# Nanobody mutations against an Enterococcus PqqD family protein

A tyrosine on a target helix is the landmark of this site, met by all three CDR loops of the starting nanobody (VHH). The target is a PqqD family protein from Enterococcus. All structures and changes in binding described here come from computation, not from measurement.

Target sequence: MRLNGELAYEKLGNDLYLSLNDEIYLLDNEVSIYIFELLKTNVALSHVKEKVLIRFADSGDYSNEEKEKYITEFISDLINNQILLQDQVNQ

Starting binder: QVQLVQSGGGLVQAGGSLRLSCAASVRSFSLYSMGWYRQAPGKQRELVADIDVFGITDYADSGKGRFTISRDNAKNTVYLQMNRLKPEDTAVYYCHARPDLRRGEPAWGQGTQVTVSS

Folding the sequences together gives this model.
């Protein structure tokens, strides 16, 4: 998985602004911003899940299963908006 | 779009407690950060409490230690438990929802009046 080459982004304060296809998006949640930082390299979903679960191990009341569900749903949302591209589907 | 329906609120004596509820009509509630804001007459709307997609909470100083935000993703609902209420907590309280990947304005509930008598 890698970011769309046409994507522009800029961090302003604690917010991350994305621009693609004349659309403006905002990430203002520390979890989603951390996921985005990982996606700046070509990475697998399993690697993203591993890093996020470690980074936020002691945060919130959620189980690892609930956190993984969120990660998968957020990644799917990025793909559906063409912000994230899949090179190869593994499973 | 997202519809937010609030319940709870009302009149309470100082030192009392109230619980506010906000139900969201969305498919993927887990992708939303939820919050509570309040607005007293003649004042700007201000943040009270926020809860993100991992359940990480943030509180404004005015309610810290007295107010607790929580969420139930199975019921698409966020709560604000308000304890040891003071007359200065009197305001209209608004539920707030924003998706993580936000393309438009966040959604607001209809508001609920909280009145704390001395």
């Amino acid at each position: 998985m890698r970011l769309n080459g046409e994507l522009a982004y800029e961090k302003l304060g604690n917010d991350l602004y994305l621009s693609l296809n004349d659309e403006i998006y905002l990430l203002d949640n520390e979890v989603s911003i951390y996921i985005f930082e990982l996606l700046k390299t070509n990475v697998a979903l399993s690697h993203v899940k591993e890093k996020v679960l470690i980074r936020f191990a002691d945060s919130g009341d959620y189980s690892n299963e609930e956190k993984e569900k969120y990660i998968t749903e957020f990644i799917s949302d990025l793909i559906n908006n063409q912000i994230l591209l899949q090179d190869q589907v593994n499973q | 779009q997202v519809q937010l329906v609030q319940s709870g609120g009302g009149l309470v004596q100082a030192g009392g407690s109230l619980r506010l509820s906000c139900a969201a009509s969305v498919r993927s509630f887990s992708l939303y950060s939820m919050g509570w804001y309040r607005q007293a007459p003649g004042k700007q709307r201000e943040l009270v409490a926020d809860i993100d997609v991992f359940g990480i909470t943030d509180y404004a100083d005015s309610g810290k230690g007295r107010f607790t935000i929580s969420r139930d993703n199975a019921k698409n609902t966020v709560y604000l438990q308000m304890n040891r209420l003071k007359p200065e907590d009197t305001a209209v309280y608004y539920c707030h929802a924003r998706p993580d990947l936000r393309r438009g304005e966040p959604a607001w509930g209809q508001g609920t009046q909280v009145t704390v008598s001395s």

Numbering runs sequentially along each chain and follows no antibody scheme. The tyrosine is target Y70, and binder L31, V53, F54 and D100 gather around it. CDR3 also reaches a target strand bearing Y25, L26 and L27, and the acidic loop residue D28 just beyond it. Each step mutates the incumbent, meaning the best design so far.

1. The L101I, R103L variant is dropped, as it is predicted to bind the target worse. In CDR3, L101 nestles among target Y25, L27, D77, L78, N81 and I83, of which isoleucine reaches only L27 and L78. L103 rests against target I24 and Y25 but lacks the arginine's hydrogen bond to N81. Either mutation could be responsible.

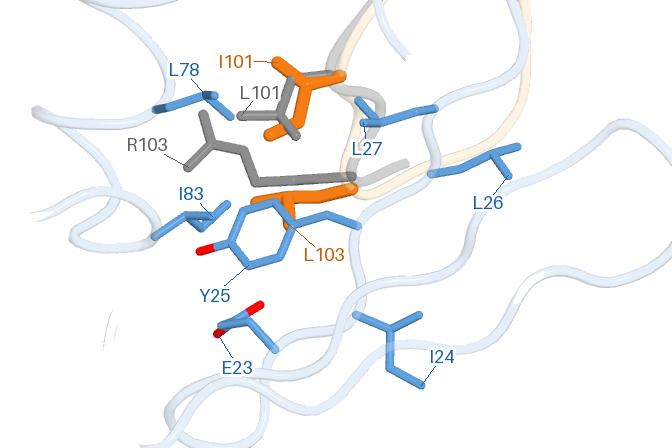
L101I and R103L near target I24, Y25, L27 and L78, with old side chains gray, new ones orange and target residues blue. Here and below, any dashes link polar atoms that lie close in one sampled model; the text counts only contacts that most of the models share.

2. For L101Y, the computed call is far worse. The tyrosine cannot be placed reliably, so there are no new contacts to read. The largely hydrophobic pocket that leucine fills, between the target's strand and helix, may be too tight for an aromatic ring.

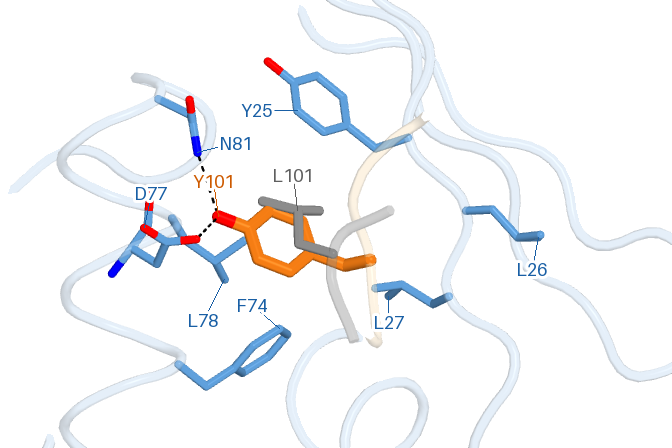
L101Y among target Y25, L27, D77 and L78.

3. Against the target, F54M makes for an essentially unchanged binder in the prediction. In CDR2, F54 lies against target V31, V52, F56, K67 and Y70, while methionine retains only V31 and K67. The ring's wider reach appears dispensable, but F54 stays.

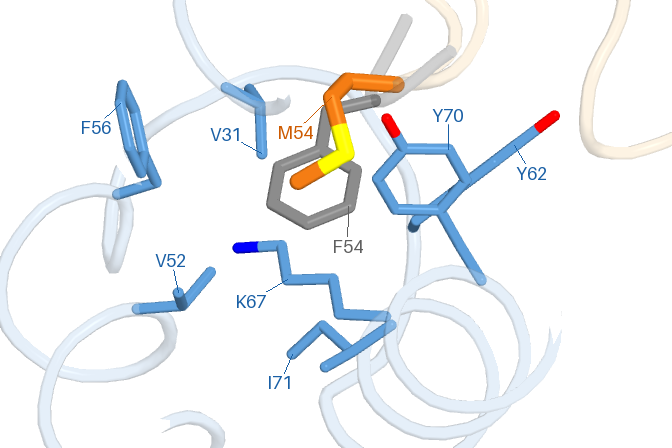
F54M beside target V31, V52, F56, K67 and Y70.

4. Predicted binding after I56L and L101R is reduced. In CDR2, residue 56 shifts its contact from target S59 to G60. R101 forms a salt bridge with target D77 and a backbone hydrogen bond with L26, but gives up leucine's hydrophobic contacts. Binder D100 also loses its packing against target Y70 and F74 and sits near the like charge of D28. The new polar contacts seem not to repay these losses, though neither mutation is isolated.

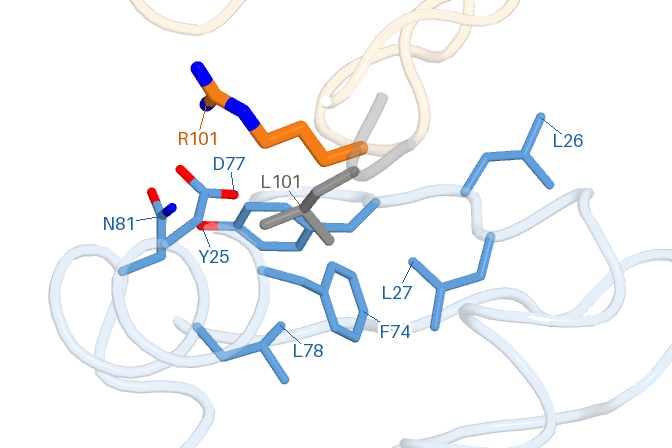
L101R with target Y25, L26, D77 and L78.

5. There is reason to expect that L101N makes binding to the target much weaker. No trustworthy placement emerges for the asparagine. It is close to leucine in size but polar, which suggests that the pocket by target L27, L78 and I83 needs hydrophobic character as well as fit.

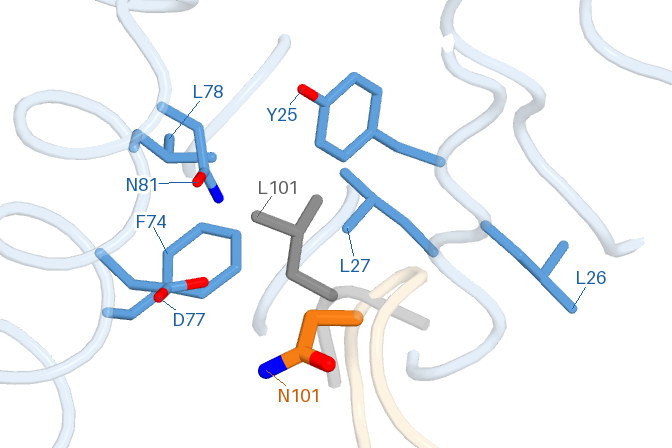
L101N among target Y25, L27, L78 and N81.

6. The F54Y variant brings no predicted gain or loss. Tyrosine keeps the contacts with target V31, F56, K67 and Y70, and exchanges V52 for S59. Elsewhere, binder D100 gains a hydrogen bond to target S32, and binder R102 loses its salt bridge to target D28. The starting design remains the incumbent.

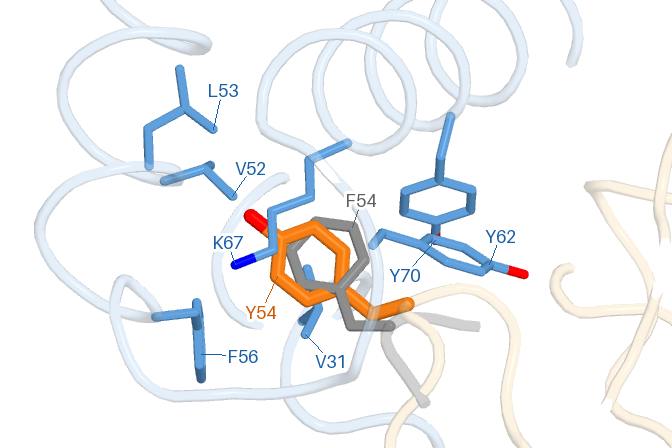
F54Y beside target V31, F56, K67 and Y70.

7. For S30R, the computed call is better, and the variant becomes the incumbent. In CDR1, S30 offers a hydrogen bond to target E73. Arginine forms salt bridges with target E66 and E73 and lays its long side chain along K69, Y70 and E73. Pairing with this acidic helix face apparently outweighs the nearby positive charge of K69.

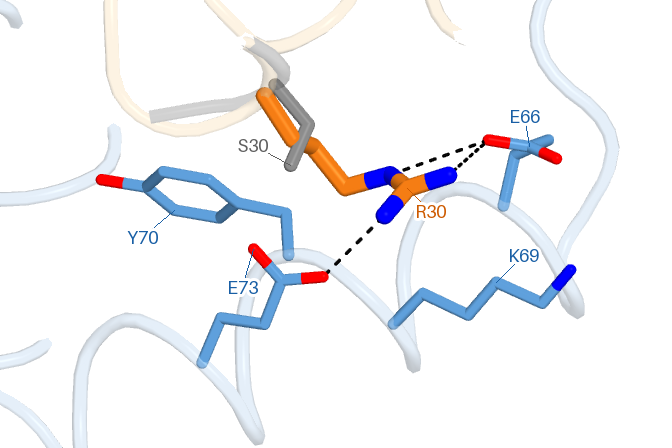
S30R with target E66, K69, Y70 and E73.

8. Against the target, D100S makes for a better predicted binder and is carried forward with R30. In CDR3, serine preserves the aspartate's hydrogen bond to target Y70 and its contact with Y70 and F74, while bonding to N29 in place of S32. With such similar contacts, the benefit may come from removing a negative charge from a spot beside aromatic rings and not far from target D28.

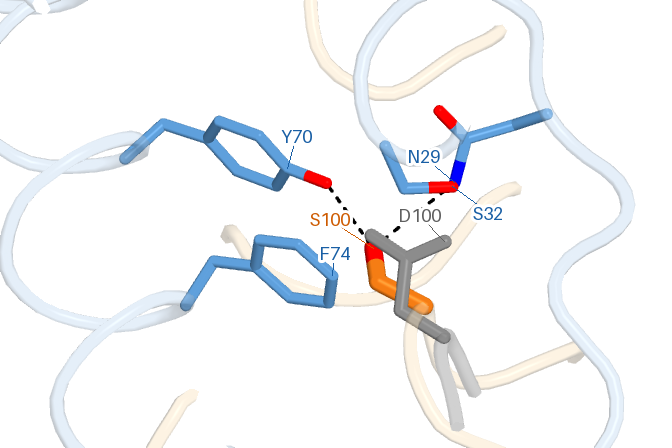
D100S with target N29, S32, Y70 and F74.

9. Modelled binding after S28G is about the same. Binder S28, in CDR1, only grazes target E73, and glycine does likewise. The serine side chain seems to contribute little, and the incumbent stands.

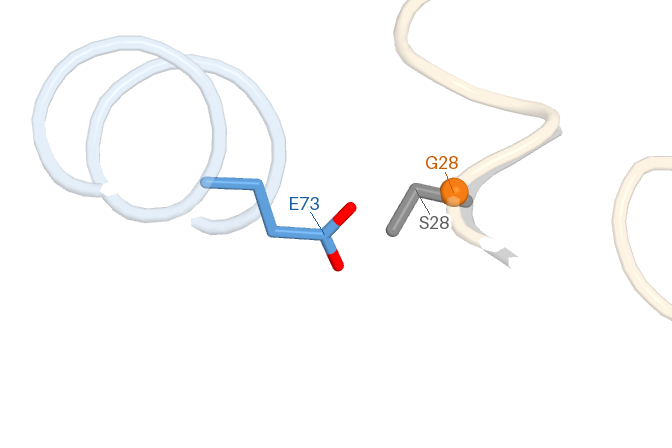
S28G near target E73.

10. There is reason to expect that R103M makes binding neither stronger nor weaker. Methionine stays against target Y25 and adds contact with E23, but loses the hydrogen bond to N81. That bond looks expendable when a long side chain still covers Y25. The incumbent keeps R103.

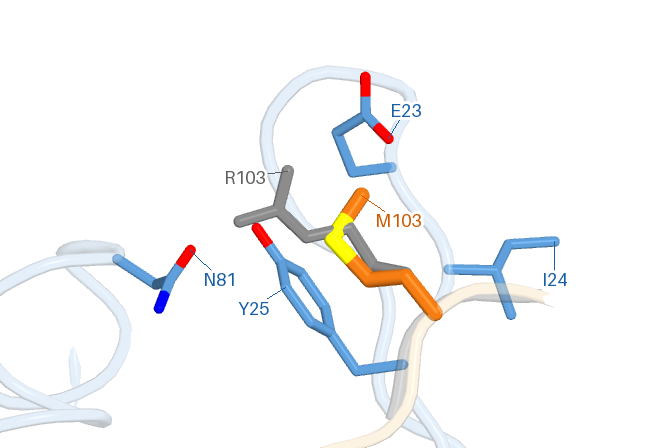
R103M with target E23, I24, Y25 and N81.

11. The S33F variant shows neither gain nor loss in predicted binding and is not kept. In the incumbent's CDR1, S33 hardly reaches target N29, whereas phenylalanine rests against it. Losses elsewhere may offset this, including the hydrogen bond from binder S100 to the same asparagine.

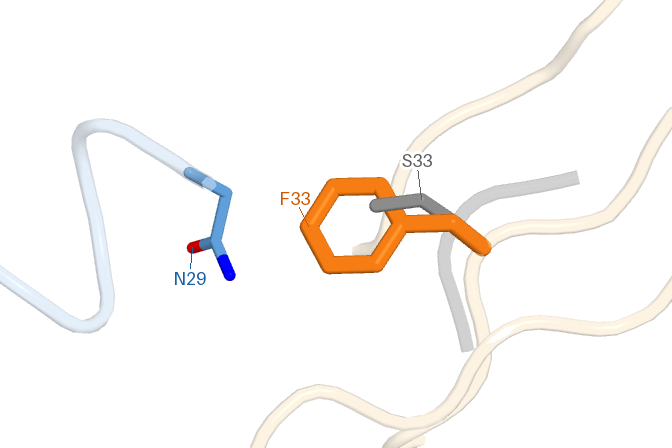
S33F beside target N29.

12. For F54Y with P99Q, the computed call is worse. Y54 loses target V52 but hydrogen-bonds to the backbone of K67. In CDR3, P99 only skims target D28, while Q99 hydrogen-bonds to D77. Binder S100 loses its bond to target N29. Since F54Y is neutral on the earlier incumbent in step 6, suspicion falls on removing a proline that may hold the loop in shape, though P99Q is not tested alone.

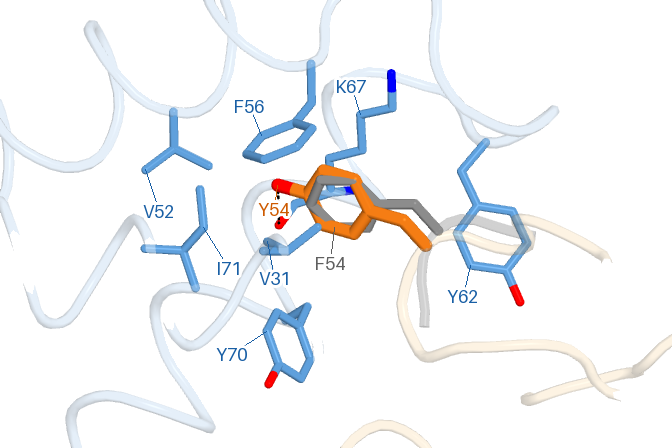
F54Y with target V31, V52, F56, K67 and Y70.

13. Against the target, S28T makes for a binder that is computed to be about as good as the incumbent. Serine's faint contact with target E73 gives way to no lasting contact at all, as befits a position on the rim of the interface. S28 stays.

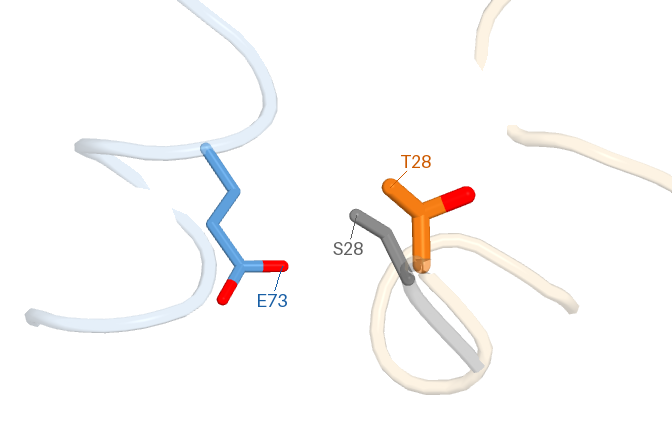
S28T near target E73.

14. Predicted binding after S100W is sharply reduced. Tryptophan abandons serine's hydrogen bonds to target N29 and Y70 and lies among L27, F74, D77, L78 and I83, with a hydrogen bond to D77. Binder L101 in turn loses target L27 and L78. The large ring appears to compete with its own neighbor for the pocket.

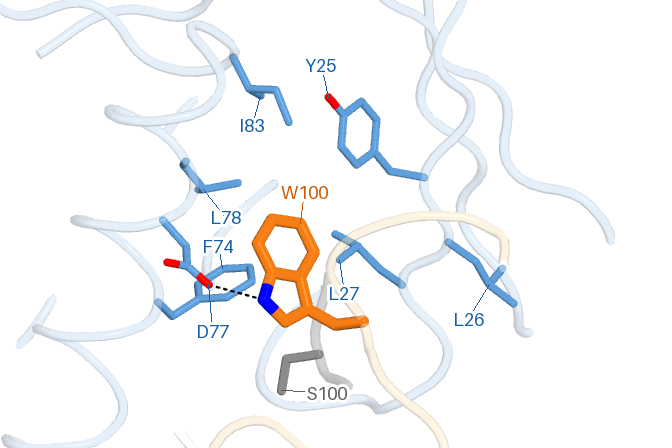
S100W among target L27, F74, D77, L78 and I83.

15. There is reason to expect that S28F with R102E makes binding weaker. Binder F28, like the serine, scarcely meets target E73. In CDR3, E102 keeps the backbone hydrogen bond and packing with target L26, but puts a negative charge beside target D28, where arginine makes a salt bridge. Repulsion is the likelier cause, although the mutations are not separated.

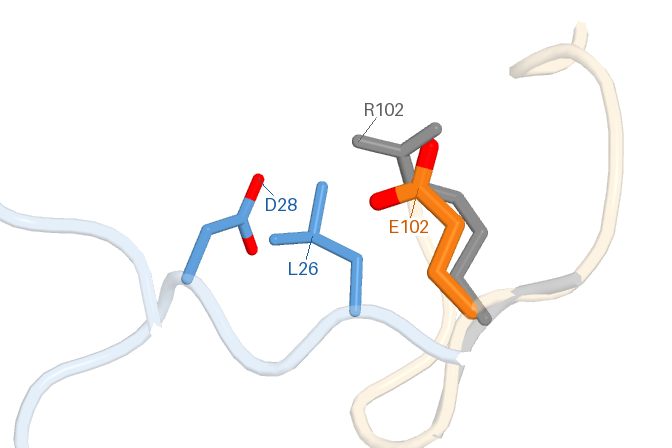
R102E with target L26 and D28.

16. The V53R variant is dropped, with far worse predicted binding. In CDR2, V53 sits against target V31 and Y70. Arginine keeps Y70, trades V31 for N29 and forms a salt bridge with target D28, while binder F54 loses target V52 and binder S100 loses its bond to target N29. A long, charged side chain probably crowds this spot at a cost that the salt bridge cannot cover.

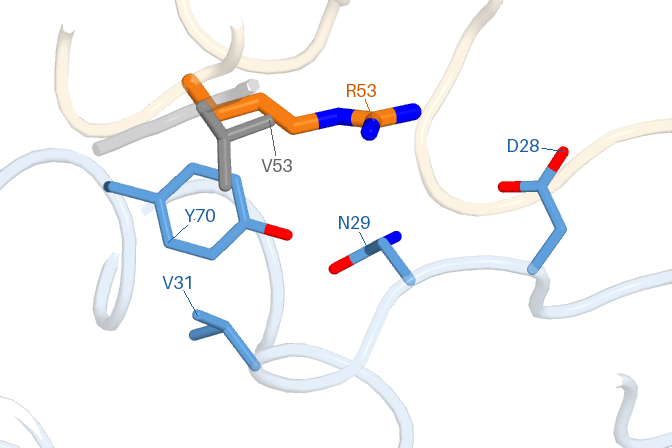
V53R with target D28, N29, V31 and Y70.

17. For V53L with G55F, the computed call is worse. L53 exchanges target V31 for N29, and F55 spreads over target Y62, E66 and K67, where glycine only brushes Y62. In return, binder R30 loses target Y70, binder I56 loses target S59, and framework N73 loses its hydrogen bond to target Y62. Added bulk in CDR2, from either mutation or both, may unsettle the surrounding fit.

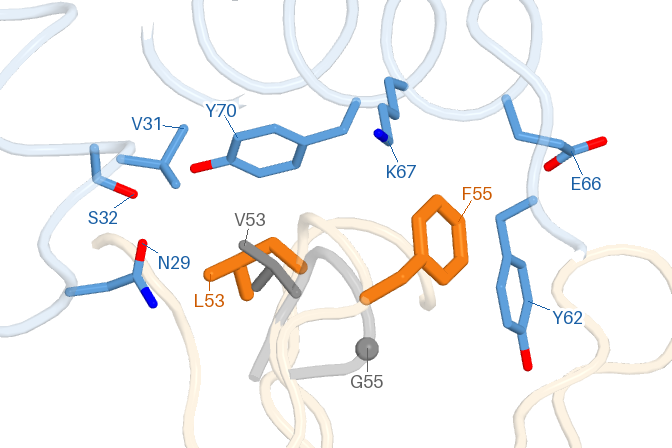
V53L and G55F with target N29, V31, Y62, E66, K67 and Y70.

18. Against the target, D52N with V53P makes for a better predicted binder, and both mutations enter the incumbent. Binder D52 has no stable contact by this stage, and N52 lightly touches target N29, E30 and V31. P53 holds target Y70 and swaps V31 for N29. Binder I56 gains target E30 and F56, and framework R71 settles against target Y62. Shedding a charge or stiffening CDR2 may seat the loop better, but the credit belongs to the pair.

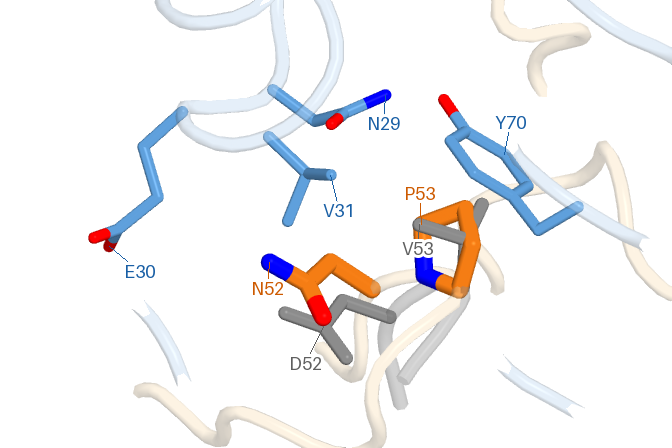
D52N and V53P with target N29, E30, V31 and Y70.

19. Modelled binding after S28R is essentially unchanged, so the mutation is not kept. Where serine is only at the edge of target E73, arginine forms a salt bridge with D77. However, binder R30 loses its salt bridge to target E66 and its packing against E73, so gain and loss plausibly cancel.

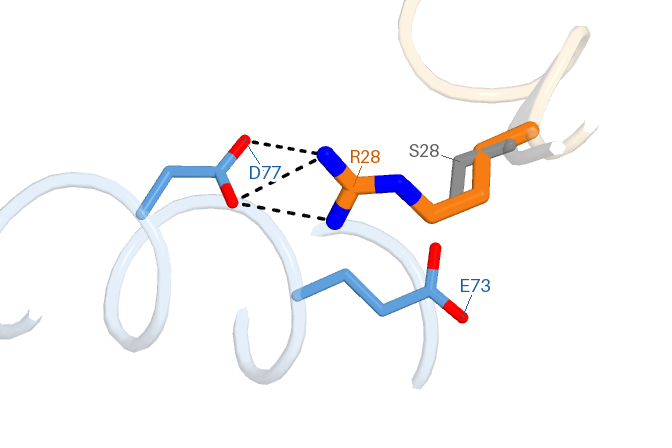
S28R with target E73 and D77.

The best design overall is the incumbent from step 18, carrying S30R, D52N, V53P and D100S. It is predicted to bind far better than the starting design, and its interface is modelled with confidence.

Final binder: QVQLVQSGGGLVQAGGSLRLSCAASVRSFRLYSMGWYRQAPGKQRELVADINPFGITDYADSGKGRFTISRDNAKNTVYLQMNRLKPEDTAVYYCHARPSLRRGEPAWGQGTQVTVSS

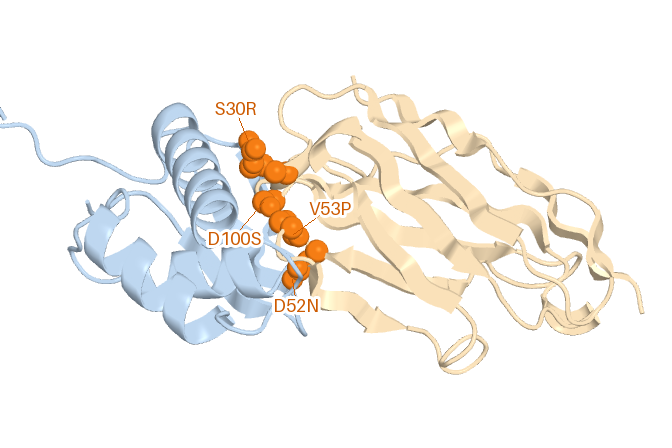
The whole final complex, with the target pale blue, the binder pale orange and side chains that differ from the start as orange spheres.

In CDR3, the predictions favor leucine at binder position 101, filling the pocket by target Y25, L78 and I83. Tyrosine and asparagine fare far worse there, and the double mutants containing isoleucine or arginine also lose ground. Position 100 does best with small, neutral serine, which hydrogen-bonds to target N29 and Y70 and leaves the pocket to L101. Arginine appears to suit position 102, where it pairs with target D28 while its backbone bonds to the strand at L26. Binder P99 is probably best left alone.

In CDR1 and CDR2, the predictions favor arginine at position 30, facing target E66 and E73, and the compact pair N52 and P53 near target N29. Binder L31 lies against target Y70 and F74 but is never varied. Position 54 accepts phenylalanine, tyrosine or methionine, all sizeable and mostly hydrophobic, and the single mutations tried at 28, 33 and 103 make little difference.

The predictions count against tryptophan at 100, arginine at 53 and, less certainly, added bulk at 53 and 55 together or an acid facing target D28. A new salt bridge or a larger side chain is not enough in itself, and it tends to bring no predicted benefit when neighboring binder residues lose their hold on the target.